Editing a nanobody against an N-acetyltransferase from the FCB group

The starting design was a nanobody (VHH) of 121 residues, modelled against an N-acetyltransferase from the FCB group, possibly a single domain of it. All structures and outcomes here came from computation, and none from an assay.

Target sequence: MVNHDIKLSEQDHKGRAYLEIDGQTRAEMTYSLAGSKLLIIDHTEVDESLQGQGVGRKLLDKVIELVRERKLKVLPLCPYAKAQFEKDENIQDVLRGK

Starting nanobody: QVQLVESGGGLVQAGGSLRLSCAASGFTSDDLLIWWYRQAPGKEREWVAAIFTAIDETWYADSVKGRFTISRDNAKNTVYLQMNSLKPEDTAVYYCNVDALEGNGRRTSYWGQGTQVTVSA

Predicted starting complex, target first:
Amino acid sequence: MVNHDIKLSEQDHKGRAYLEIDGQTRAEMTYSLAGSKLLIIDHTEVDESLQGQGVGRKLLDKVIELVRERKLKVLPLCPYAKAQFEKDENIQDVLRGK
Amino acid sequence: QVQLVESGGGLVQAGGSLRLSCAASGFTSDDLLIWWYRQAPGKEREWVAAIFTAIDETWYADSVKGRFTISRDNAKNTVYLQMNSLKPEDTAVYYCNVDALEGNGRRTSYWGQGTQVTVSA
Repeated sequence: MVNHDIKLSEQDHKGRAYLEIDGQTRAEMTYSLAGSKLLIIDHTEVDESLQGQGVGRKLLDKVIELVRERKLKVLPLCPYAKAQFEKDENIQDVLRGK
Repeated sequence: QVQLVESGGGLVQAGGSLRLSCAASGFTSDDLLIWWYRQAPGKEREWVAAIFTAIDETWYADSVKGRFTISRDNAKNTVYLQMNSLKPEDTAVYYCNVDALEGNGRRTSYWGQGTQVTVSA
């Protein structure tokens, strides 16, 4: 199994959770911050070579960790993230409007 | 391709109004995250308003809520920021920013060059 150390970077109210191997981003989930209350998940991409290893969910979990730490609500515009929230009631508490 | 051109900035007295425009061209997607940012001298850039076209929703920073209105004219591919009840604290360069969903499935962030707004006491 590939090491899934998920990193965060953030600039200008935009950020990403990402997996980097040999200096190359191989998977990422990008987000934007609208003030102190809302995080928008706008894109998820996982290299084909990493698919089937749960990397997309690890990216999401890292973003949710950030969301809980900063007491934000989430708007998942990204289809992958939206589907994960629909399937897992345990993370629905951070959705906008809950 | 893609171009963002802001206009409508200028000098205005406190209490006055300005309408900023962001003319957007070259986009092939209707799924856009459109932001207005501002940057005052010596400060970090901050967002002030956003419109998310996929869900047709708008958002505002607390400092401008009730005074600024973001809107879009789809026929002209133009986004507006109506700024009312302006304060000297609103003095900044205002930037249009678009995160567009591209044909390859990634979002690409595009920035305009900015338009100066100066609010005198």

Residues are numbered sequentially along each chain, not by an antibody scheme.

The nanobody sat across the target's strands and neighboring loops, using all three CDRs and part of its framework. In CDR1, L33 rested on target D42, and W35 covered target S32, L33 and A34. Framework residues Y37, R45 and W47 met target D12 to K14, with R45 forming a salt bridge to D12. In CDR2, F52, I55 and W59 lay against target I40, L77 and L38, respectively, while E57 paired with target R96. CDR3 supplied more salt bridges, from D99 to target K14 and from R106 to target E28 and E45.

Trial 1. L33A+D56G+N104G was predicted to be very harmful relative to the starting design. Binder L33 in CDR1 had leaned on target D42, while D56 in CDR2 and N104 in CDR3 had no consistent contacts. The variant could not be placed reliably on the target. Lost packing or loops loosened by glycine might have been responsible, but no single edit could be blamed, and none was kept.

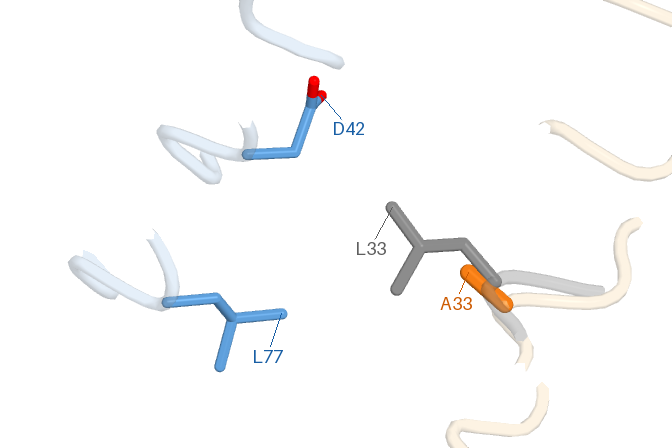
L33A near target D42 and L77, with the variant overlaid on the earlier pose (old side chain gray, new one orange, target residues blue). These views use one predicted model apiece and draw its polar contacts as dashes; some don't hold up in repeat predictions, and the text doesn't count them.

Trial 2. The calculation strongly disfavored D99Q. In CDR3, the aspartate had formed a salt bridge with target K14, and with glutamine there was no dependable binding mode. Glutamine is polar but neutral, which suggested that the negative charge mattered. D99 stayed.

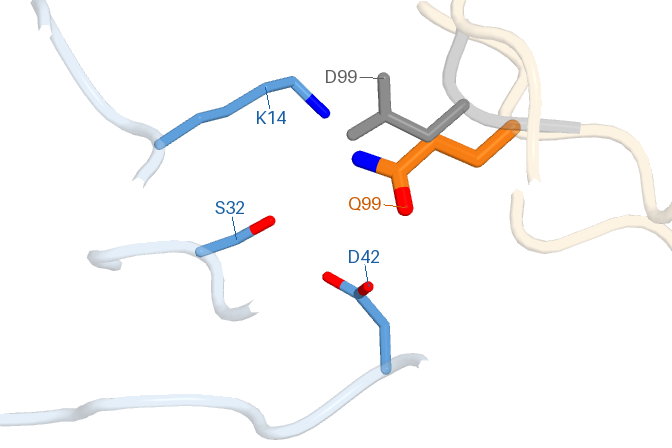
D99Q with target K14, S32 and D42.

Trial 3. L33R was predicted to stabilize the complex. Where leucine had only rested against target D42, arginine formed a salt bridge with it and a hydrogen bond with target S32, plausibly a better use of this polar patch. The nanobody shifted: its W35 left target S32 and A34 for H13, and its Y37 moved a hydrogen bond from the backbone of target D12 to that of H13. This became the best design so far.

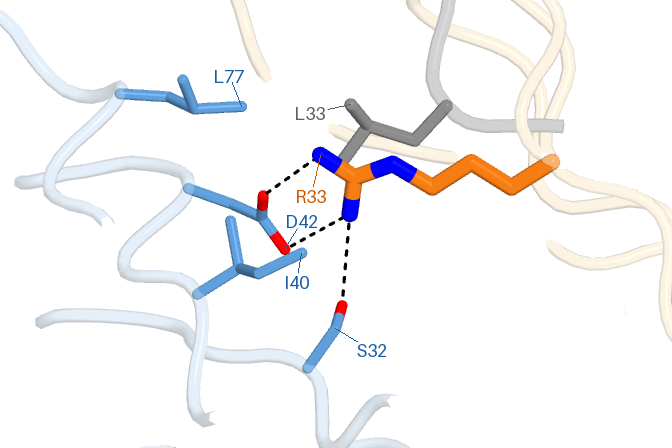
L33R among target S32, I40, D42 and L77.

Trial 4. R106Y was predicted to be helpful. The CDR3 arginine had made salt bridges with target E28 and E45 and lain against H43. Tyrosine gave up those charge pairs, but hydrogen-bonded to E28 and fitted against both E28 and H43. Exposed salt bridges compete with water and can be worth little, so a broad ring with a polar tip may have served better. The edit joined L33R in the best design so far.

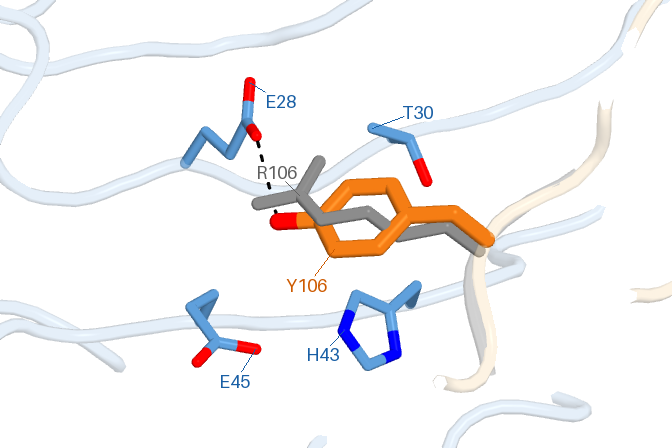
R106Y beside target E28, T30, H43 and E45.

Trial 5. Y106H was predicted to diminish binding. Histidine hydrogen-bonded to target E45, but lost the tyrosine's bond to E28 and its packing on E28 and H43. Binder F52 also came away from target A34. The shorter side chain apparently could not cover the same surface, and Y106 was retained.

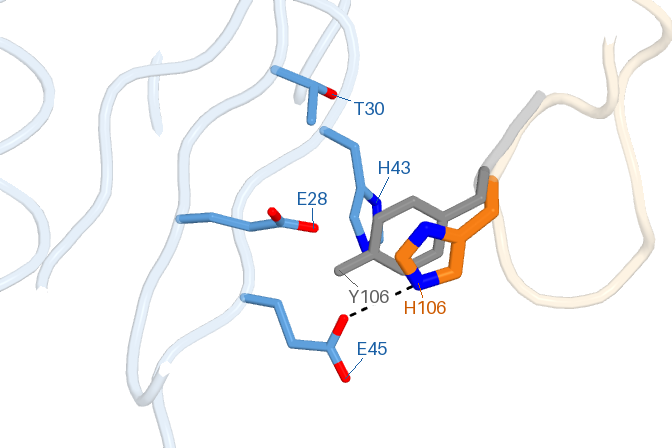
Y106H with target E28, T30, H43 and E45.

Trial 6. G105Q was predicted to be harmless, with no clear gain. This CDR3 glycine had by then only grazed target H43, whereas glutamine lay against it and hydrogen-bonded to both H43 and E45. The pose shifted, adding contacts for binder W35 and W47 but removing some for Y37, F52 and W59. Gains and losses may have cancelled, and the edit was not adopted.

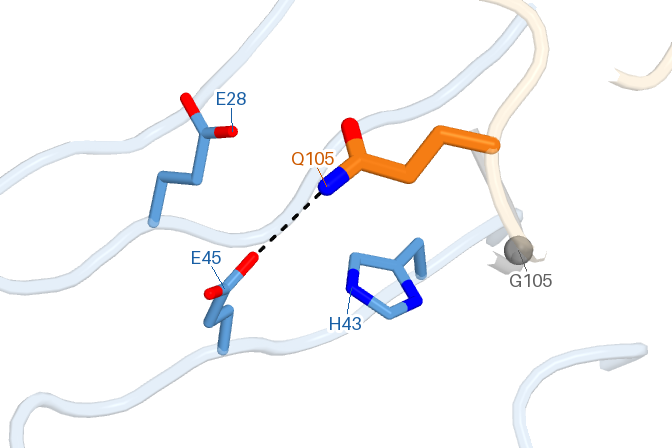
G105Q near target E28, H43 and E45.

Trial 7. W35T was predicted to destabilize the complex severely. The CDR1 tryptophan had pressed against target H13, while threonine made no lasting contact. Binder Y37 lost its bond to the H13 backbone, and F52 and W59 lost their contacts with target A34 and G35, although W47 picked up A34. The large ring probably filled space that helped seat its neighbors, and it remained.

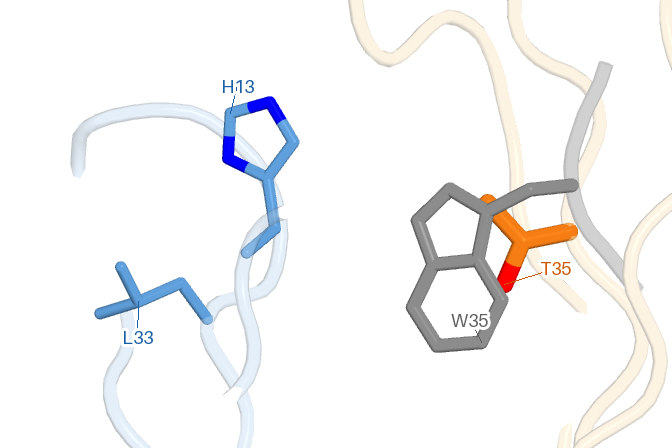
W35T with target H13 and L33.

Trial 8. N97Q was predicted to be tolerated, leaving things about level. Both amides at this CDR3 position only brushed target H13. A new hydrogen bond from binder S109 to target K14 brought no evident benefit, so the best design so far kept N97.

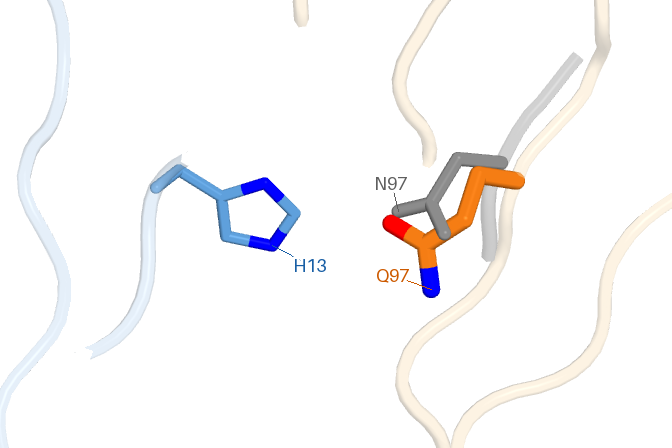
N97Q next to target H13.

Trial 9. R33W was strongly disfavored by the calculation. Tryptophan settled against target I40, but gave up the arginine's salt bridge to D42 and hydrogen bond to S32. Binder F52 moved from target A34 and I40 to L77. New nonpolar contact seemed a poor substitute for the two polar links, and R33 stayed.

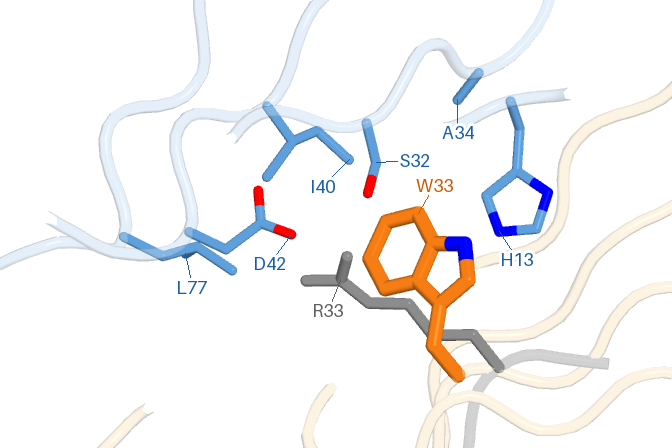
R33W amid target H13, S32, A34, I40, D42 and L77.

Trial 10. I55F was predicted to boost binding. The CDR2 isoleucine had scarcely reached target L75, and phenylalanine now packed against it. The longer hydrophobic side chain likely closed a gap and shielded the leucine from water. With L33R and R106Y, this edit formed the best design so far.

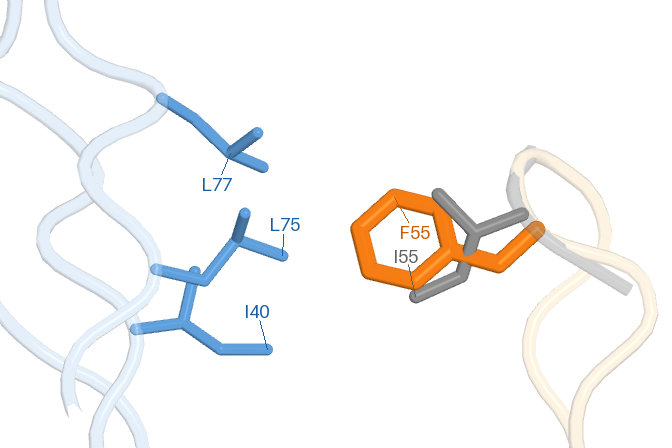
I55F near target I40, L75 and L77.

Trial 11. F55Y was predicted to be highly damaging. The contact with target L75 disappeared, the tyrosine found no steady partner, and the nanobody adopted a different pose. The added hydroxyl may have been too bulky or too polar for this hydrophobic spot. F55 was kept.

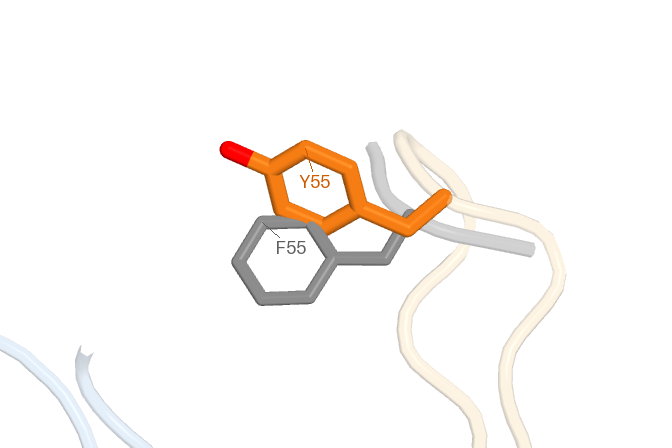
F55Y with the old binder overlaid on the new pose, where no target residue is close enough to be drawn.

Trial 12. R33K was predicted to diminish binding sharply. Lysine touched target D42 but reproduced neither the salt bridge nor the bond to S32, and the nanobody docked differently. Positive charge alone therefore seemed insufficient. Arginine reaches farther and can donate hydrogen bonds in several directions, which may explain how it engaged both residues. The edit was discarded.

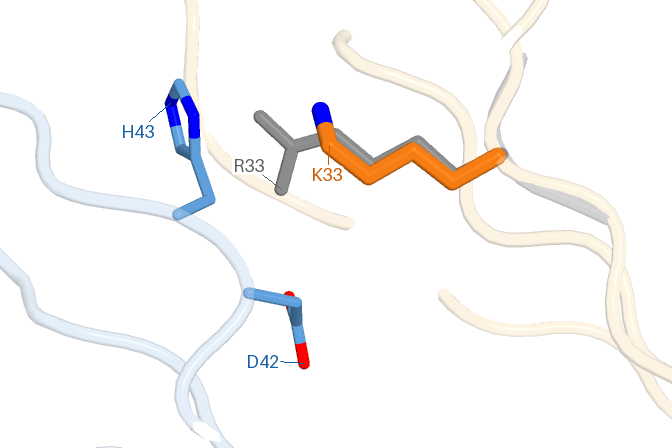
R33K near target D42 and H43, with the old binder overlaid on the new pose.

Trial 13. F52Y was predicted to be very harmful. The CDR2 phenylalanine had sat against target A34, while tyrosine only skimmed D42 and L77 in a shifted pose. Binder R33 lost its bond to target S32, and W35 and Y37 lost contacts with H13. New hydrogen bonds, from R33 to the target D42 backbone and from N97 to target K14, did not compensate. As at position 55, a hydroxyl seemed to suit a nonpolar contact poorly, and F52 remained.

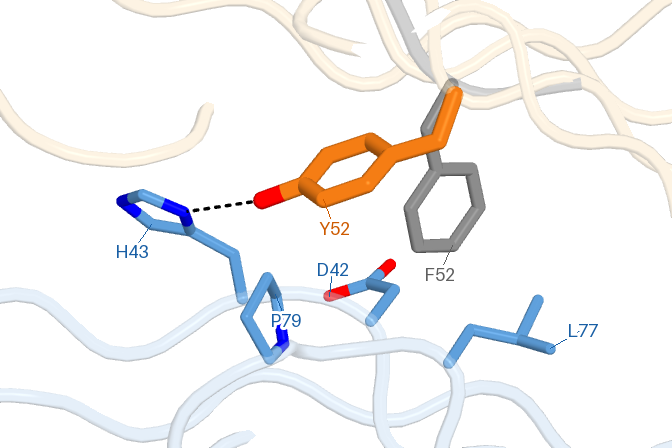
F52Y near target D42, H43, L77 and P79, with the old binder overlaid on the new pose.

Trial 14. I34T+N104S+T108P was predicted to be advantageous. Binder positions 34 in CDR1 and 108 in CDR3 had no consistent target contact before or after, and position 104 only grazed target H43 throughout. Elsewhere, binder W35 gained contact with target S32 and a hydrogen bond to the target L33 backbone. However, D99 and Y106 lost hydrogen bonds to target H13 and E45, respectively, and R33 came near the like charge of target K14. These contacts did not clearly explain the gain. Loop shape may have contributed, since proline restricts the backbone, but no edit was tested alone. All three entered the best design so far.

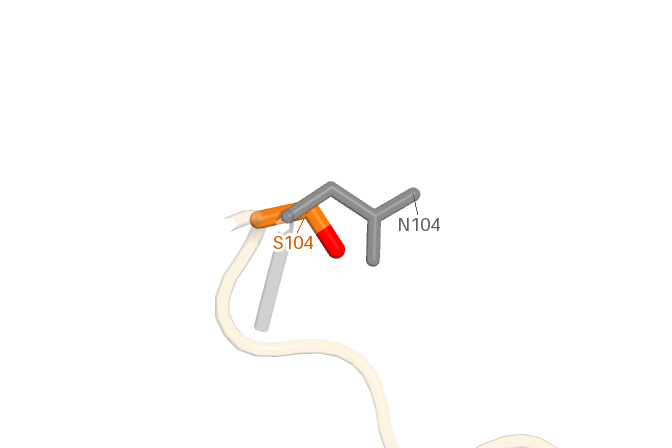
N104S, with no target residue close enough to be drawn.

Trial 15. R33Y+E57N+D99Y was predicted to destabilize the complex greatly. Together the edits removed three salt bridges, from binder R33, E57 and D99 to target D42, R96 and K14, respectively. No trustworthy pose emerged. Losing so much charge pairing was a likely cause, though the share due to each edit was unknown. None was carried forward.

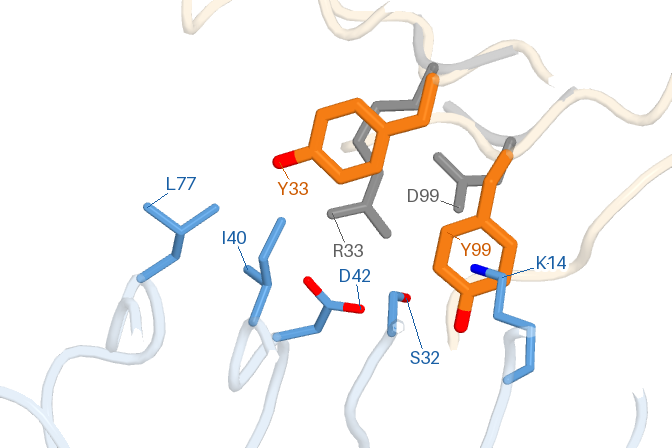
R33Y and D99Y near target K14, S32, I40, D42 and L77, with the variant overlaid on the earlier pose.

Trial 16. D99Y alone was also heavily disfavored by the calculation. Aspartate had both packed against target K14 and paired with its charge. Tyrosine kept only the packing, and the nanobody took up another pose. Touching the lysine was apparently not enough, so D99 stayed.

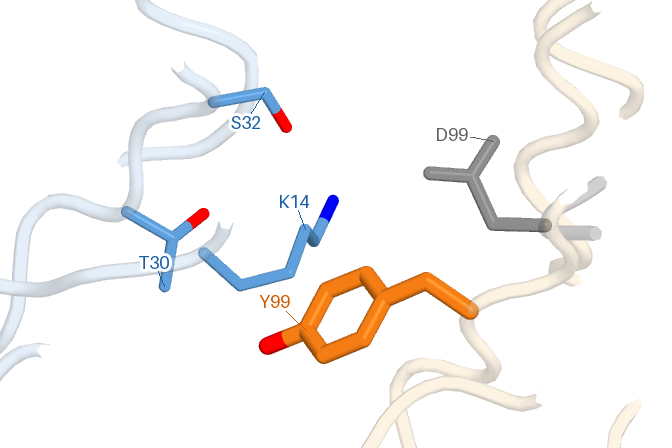
D99Y with target K14, T30 and S32.

Trial 17. D99G was predicted to be severely damaging. Glycine left no side chain to meet target K14, and the complex could not be modelled with confidence. Neutral replacements that were polar, aromatic or minimal had now all fared poorly, pointing to the salt bridge as an anchor. The aspartate was again retained.

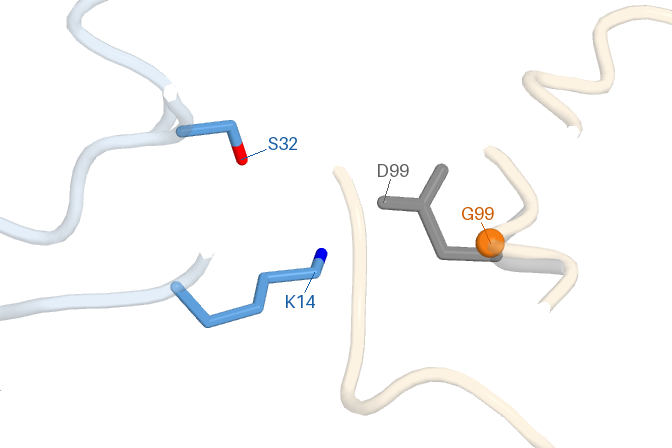
D99G near target K14 and S32, with the variant overlaid on the earlier pose.

Trial 18. R107E was predicted to diminish binding greatly. This CDR3 arginine had hydrogen-bonded through its backbone to target K14, whereas glutamate held no regular contact. Binder Y106 lost its bond to target E28, D99 and W59 lost packing, and binder K65 came near the like charge of target K37. Repulsion from nearby target D42 was possible, but the scattered losses suggested a wider disturbance. R107 was kept.

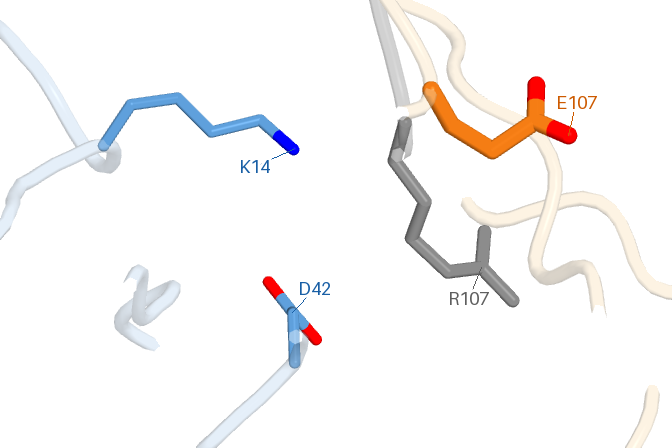
R107E with target K14 and D42.

Trial 19. R107K was predicted to be very harmful as well. Lysine preserved the charge but made only glancing contact with target K14 and H43, and binder Y106 lost its hold on target E28 and H43. A backbone bond does not in itself require arginine, so its loss was an incomplete explanation. Since both replacements disturbed Y106, the arginine may have helped position CDR3. It stayed in place.

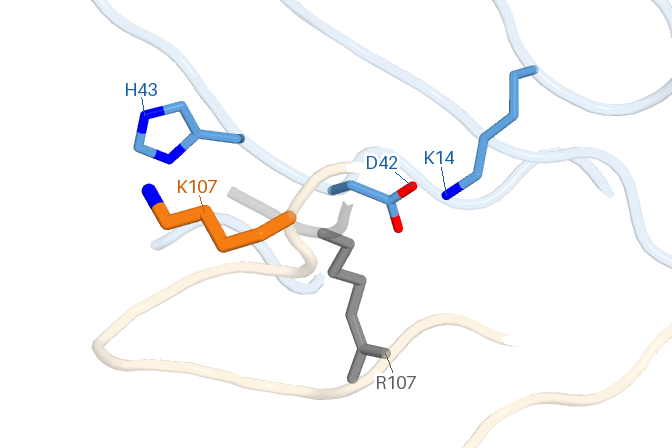
R107K with target K14, D42 and H43.

The best design overall came from trial 14 and carried L33R+I34T+I55F+N104S+R106Y+T108P. It was predicted to bind far better than the starting design, and its interface was modelled with confidence.

Final nanobody: QVQLVESGGGLVQAGGSLRLSCAASGFTSDDLRTWWYRQAPGKEREWVAAIFTAFDETWYADSVKGRFTISRDNAKNTVYLQMNSLKPEDTAVYYCNVDALEGSGYRPSYWGQGTQVTVSA

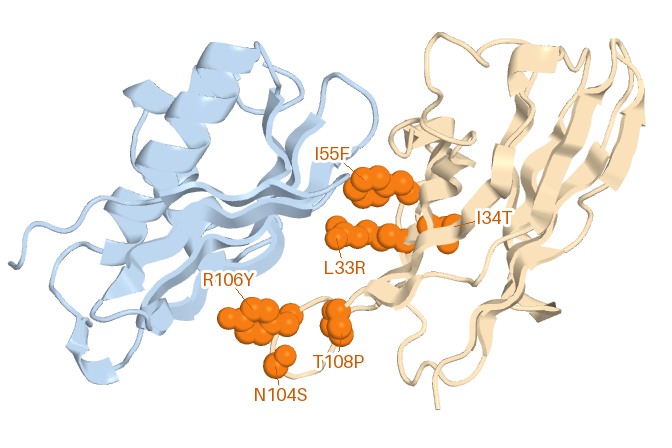
The whole final complex, with the target pale blue, the binder pale orange and side chains that differ from the start as orange spheres.

Against this target, the predictions favored two charged anchors: arginine at binder position 33, linking target S32 and D42, and aspartate at 99, paired with target K14. Around them they favored aromatic side chains: tryptophan at 35 against target H13 and S32, phenylalanine at 52 against A34 and I40, phenylalanine at 55 against L75, and tyrosine at 106 across E28 and H43. Arginine was preferred at 107, perhaps to support CDR3. Salt bridges from binder R45 to target D12 and from E57 to target R96 were also present, but neither was tested alone, and T34, S104 and P108 were favored only as a set.

The predictions argued against neutralizing position 99, shrinking 35 or 106, adding a hydroxyl at 52 or 55, and replacing the arginine at 33 or 107, even with lysine. Glutamine at 97 or 105 was tolerated, but its extra hydrogen bonds brought no predicted gain.